User: I have a nanobody designed against a phage tail protein. How does it sit?

Target: MSQKKKPSGASEIPILFTIGGSRHELFIISTASSYSDITSEIATLAASSPNCTESLSKYKKAGEEKVTEIKVKWAATARDAKIWPTSTILTEDNTEAVLMMIEKSGGLGRDVFEVRLEGQKGE

Starting binder: QVQLQESGGGLVAAGGSLRLSCAASGNFAFLLDAGWYRQAPGKERELVASIDLGGGTEYADSVKGRFTISRDNAKNTVYLAMASLKPEDTAVYYCAAQVIFRRGGNYAYIDDDKYWGQGTQVTVSS

Co-folded model of the target and the binder:
Amino acid sequence: MSQKKKPSGASEIPILFTIGGSRHELFIISTASSYSDITSEIATLAASSPNCTESLSKYKKAGEEKVTEIKVKWAATARDAKIWPTSTILTEDNTEAVLMMIEKSGGLGRDVFEVRLEGQKGE
Amino acid sequence: QVQLQESGGGLVAAGGSLRLSCAASGNFAFLLDAGWYRQAPGKERELVASIDLGGGTEYADSVKGRFTISRDNAKNTVYLAMASLKPEDTAVYYCAAQVIFRRGGNYAYIDDDKYWGQGTQVTVSS
Repeated sequence: MSQKKKPSGASEIPILFTIGGSRHELFIISTASSYSDITSEIATLAASSPNCTESLSKYKKAGEEKVTEIKVKWAATARDAKIWPTSTILTEDNTEAVLMMIEKSGGLGRDVFEVRLEGQKGE
Repeated sequence: QVQLQESGGGLVAAGGSLRLSCAASGNFAFLLDAGWYRQAPGKERELVASIDLGGGTEYADSVKGRFTISRDNAKNTVYLAMASLKPEDTAVYYCAAQVIFRRGGNYAYIDDDKYWGQGTQVTVSS
């Protein structure tokens, strides 16, 4: 059996994130990504993606918003609600386990990052 | 520039087994949701089984327990293992998938269009 491993680590997975009701983007991350890698990429996309900036973009600059929370919304279709919560906060300590569960437990393409950014109080 | 190619169809006796394969090629990052559909003469195309990127599956009631969909993401290939075949399973089987494209860096998007294979005939004799 030939091994087809990526040079920098594990699998790549696509993740949808949302910010509030209308801002969103799809990005590709490695299952070996750190929490800081993920928050940095989301902040970059939030500042630059048409799907994140269209309604607010004329007042925002790249790098002005910082991620304050990533909440993983677990898709209910693959999970027993008596055991699984509806969401989990992503942290430095749990990022690897959370990405593994997204990839391997039926959530890939279905689990969503719900993101909050700095400056979102009362906004 | 995405192509889906089915293989593995043919003639089989009732009670037999077949394994269909659907290989995707072209310039894309991932197969997202993929599925097998079938169309018997005079009938509308119907979903047989689907599998999402993470391996979650759904099946038509008529094939539950007999058919198994699976995928190999490294090979961009989707499979349908068909067991305990019945004459009513006779149809042209089509693979279909949504795809995710990479757009610069780590950006991605999903093509609204579903891509379809050309179909492979499965005939189950009584």

Reply: Binder CDR3 runs along a target strand, with N106 and A108 forming backbone hydrogen bonds to target I28 and L26. Binder F30, L53 and I100 gather around target P14, while binder D52 and R102 form salt bridges to target R110 and E12. All structures and binding outcomes here are computational predictions, not experimental results.

User: Take the best design so far as each trial's parent. Binder L53 rests on target P14 and L108. Does L53V bind more tightly or more loosely?

Reply: More loosely, by prediction, with no reliable pose. The shorter valine may fall short of that hydrophobic surface.

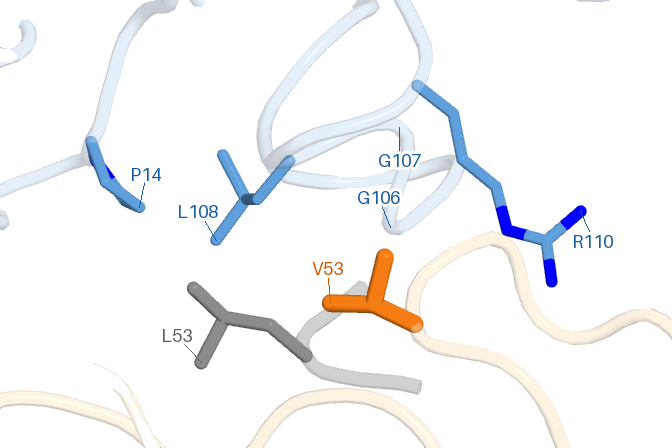
L53V with target P14, L108 and R110, showing the old side chain in gray, the new in orange and target residues in blue. Each close-up shows one of several predicted models, with close polar atoms joined by dashes; the discussion ignores those that don't recur across predictions.

User: Binder D52 pairs with target R110, G54 grazes target G106 and L108, and A108 lies against target L26 and I28. D52Q, G54R and A108L together: keep or toss?

Reply: Toss; predicted binding worsens, and the placement is uncertain. Lost charge or added bulk could be responsible, but the substitutions are not separated.

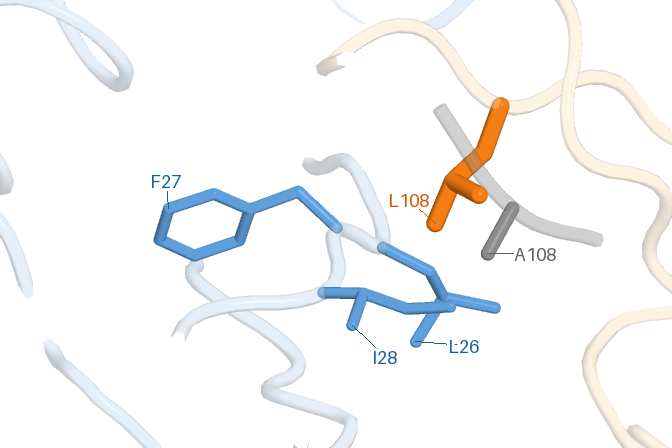
A108L with target L26, F27 and I28.

User: Binder F30 covers target E12, I13, P14 and I28. Is F30Y predicted to strengthen or weaken binding?

Reply: Predicted to weaken it. No dependable pose emerges, though a hydroxyl may be costly to bury in this largely nonpolar patch.

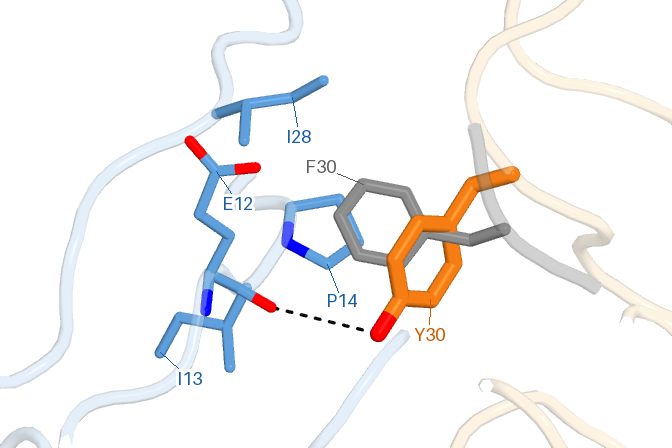
F30Y with target E12, I13, P14 and I28.

User: Binder R102 pairs with target E12 and leans on I28, while binder G54 and A108 sit as before. Is combining G54V, R102Y and A108I favourable?

Reply: No, it is computed to be unfavourable, and the new contacts are unclear. Losing the salt bridge or crowding either small position might explain it.

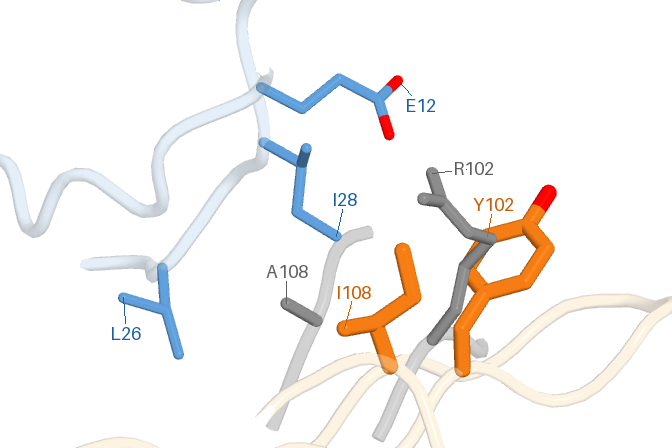
A108I and R102Y, laid onto the parent's pose, with target E12, L26 and I28.

User: Binder I100 touches target P14. Does I100Y tighten or loosen binding?

Reply: It is expected to loosen it. The variant has no trustworthy pose; perhaps the ring is too large for this spot.

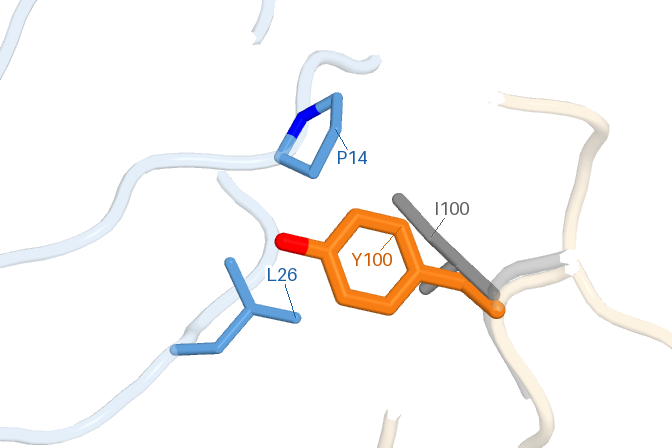
I100Y, laid onto the parent's pose, with target P14 and L26.

User: Binder F30 and L53 share target P14, and A108 meets target L26 and I28. F30Y, L53V and A108G: keep or toss?

Reply: Toss; modelled binding worsens, with no settled placement. F30Y and L53V each fare worse alone, so glycine's own effect is unknown.

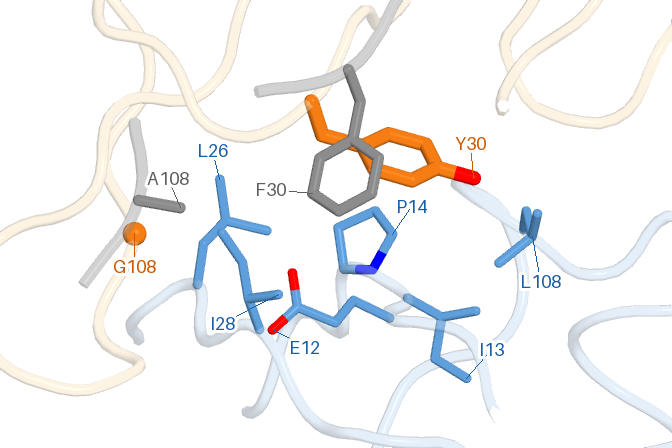
F30Y and A108G with target P14, L26 and I28.

User: Binder G104, in CDR3, has no stable target contact. Does G104S strengthen or weaken binding?

Reply: It is predicted to strengthen it, so S104 joins the parent. Serine makes no stable contact either, so its contacts don't explain the gain. It may restrain the loop.

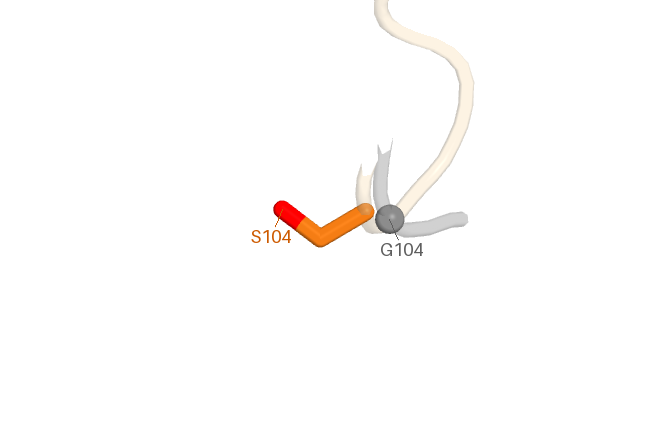
G104S, with no target residue close enough to draw.

User: In this parent, binder Y107 lies on target L45 and S49, hydrogen bonding to S48 and the S49 backbone. Is Y107R favourable?

Reply: Yes, strongly favourable in the prediction, and it carries forward. Arginine retains target L45 and reaches target E25, whose negative charge probably suits it.

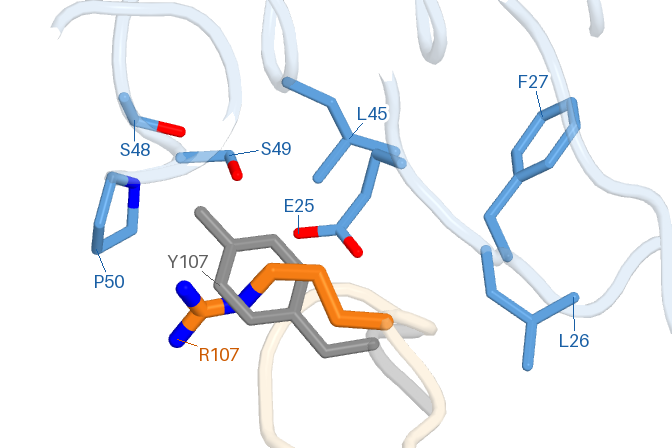
Y107R with target E25, L45, S48 and S49.

User: Binder I110 sits against target L26. Does I110P bind more tightly or more loosely?

Reply: More loosely, as modelled. Proline still meets target L26, so the contacts offer no explanation; its ring might strain the CDR3 backbone.

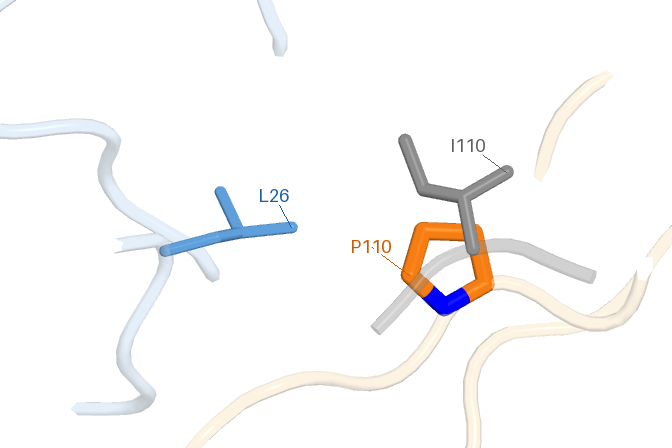
I110P with target L26.

User: Binder N106 has a backbone hydrogen bond to target I28, while binder F101 and K114 lack lasting contacts. F101R, N106S and K114L: keep or toss?

Reply: Keep; predicted binding improves, and all three enter the parent. S106 retains the backbone bond, and both touches and hydrogen bonds to target E41. R101 and L114 make no lasting contact, and binder I110 eases off target L26. The E41 bond plausibly helps, but no substitution can be credited alone.

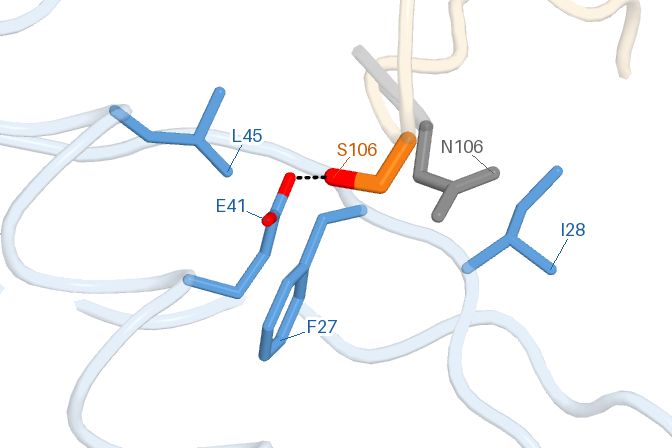
N106S with target I28, E41 and L45.

User: Binder D113, in CDR3, makes no consistent target contact. Does D113N strengthen or weaken binding?

Reply: Neither; predicted binding stays about the same, and the parent keeps D113. Asparagine also finds no partner, suggesting this charge matters little.

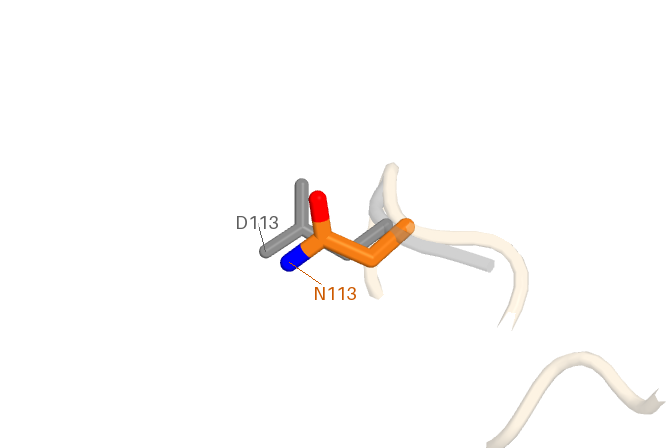
D113N, with no target residue close enough to draw.

User: Binder A108 still nestles against target L26 and I28. Is A108I favourable by itself?

Reply: No, unfavourable by prediction. Isoleucine keeps those contacts and the backbone bond, and adds target P14 and F27. Touching more need not mean fitting better: the bulk may crowd the paired strands.

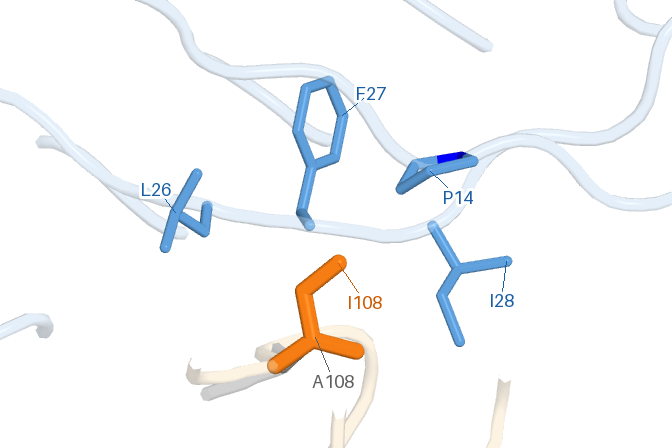
A108I with target P14, L26, F27 and I28.

User: In binder CDR2, D52 pairs with target R110, L53 rests on target L108, and G55 skims target R110. Do D52L, L53E and G55K together tighten or loosen binding?

Reply: They are predicted to loosen it greatly. E53 takes over the salt bridge and touches target L108, G109 and R110, but L52 and K55 find no stable contact, and binder G54 loses its backbone hydrogen bond to target L108. The relocated charge apparently cannot make up for disturbing the loop.

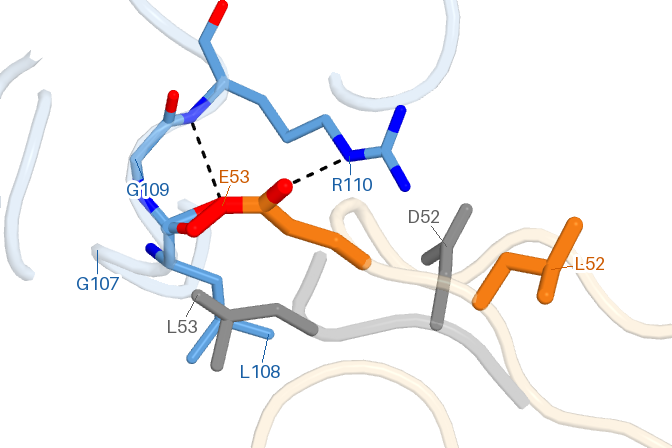
L53E and D52L, with the parent laid onto the new pose, beside target L108, G109 and R110.

User: Binder A29, in CDR1, only brushes target I28. A29W: keep or toss?

Reply: Toss; computed binding worsens sharply, leaving no credible pose. There is probably no room for tryptophan beside binder F30.

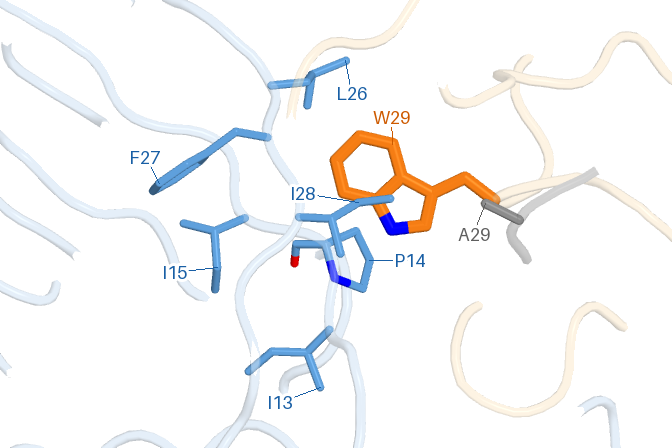
A29W with target I13, P14 and I28.

User: Binder I100 touches target P14, A108 meets target L26 and I28, and I110 now just grazes target L26. Do I100V, A108V and I110A strengthen or weaken binding?

Reply: They are predicted to weaken it greatly, and the placement is unresolved. Trimming two hydrophobic side chains while enlarging A108 may spoil the fit, though their shares are unknown.

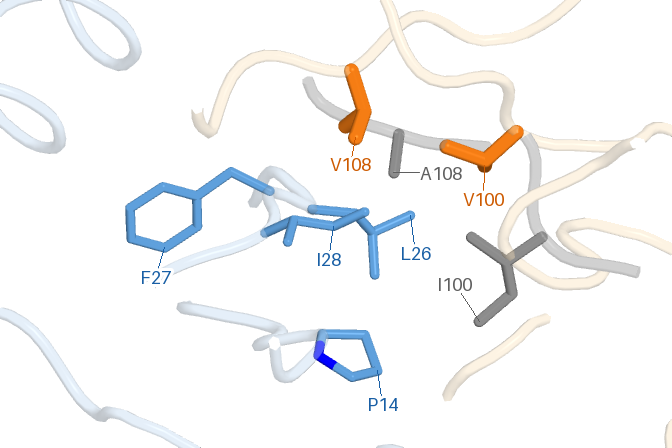
A108V and I100V with target P14, L26, F27 and I28.

User: Which design is best overall?

Reply: The one carrying F101R, G104S, N106S, Y107R and K114L. It is predicted to bind far better than the start, with moderate confidence in its interface, where R107 forms a salt bridge to target E25.

Final binder: QVQLQESGGGLVAAGGSLRLSCAASGNFAFLLDAGWYRQAPGKERELVASIDLGGGTEYADSVKGRFTISRDNAKNTVYLAMASLKPEDTAVYYCAAQVIRRRSGSRAYIDDDLYWGQGTQVTVSS

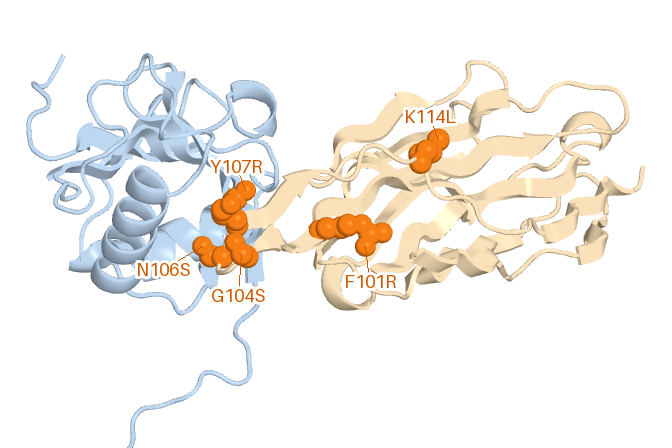
The final complex, with the target pale blue, the binder pale orange and side chains that differ from the start as orange spheres.

User: What does this target want from a binder?

Reply: The predictions favour a CDR3 whose backbone pairs with target I28 and L26 through binder positions 106 and 108, with a small alanine at 108. Between them, arginine at 107 faces target E25 and brings the largest predicted gain. Serine is favoured at binder 104, and serine at 106 can bond to target E41, though its benefit is not isolated.

Around that strand, the favoured design keeps hydrophobic F30 and I100 on target P14, L53 on target L108, and G54 bonded to that residue's backbone. It also keeps opposite charges paired: binder D52 with target R110, and binder R102 with target E12.

The predictions argue against bulk at binder 29 or 108, tyrosine at 30 or 100, valine at 53, proline at 110, and rearranging several CDR2 charges at once.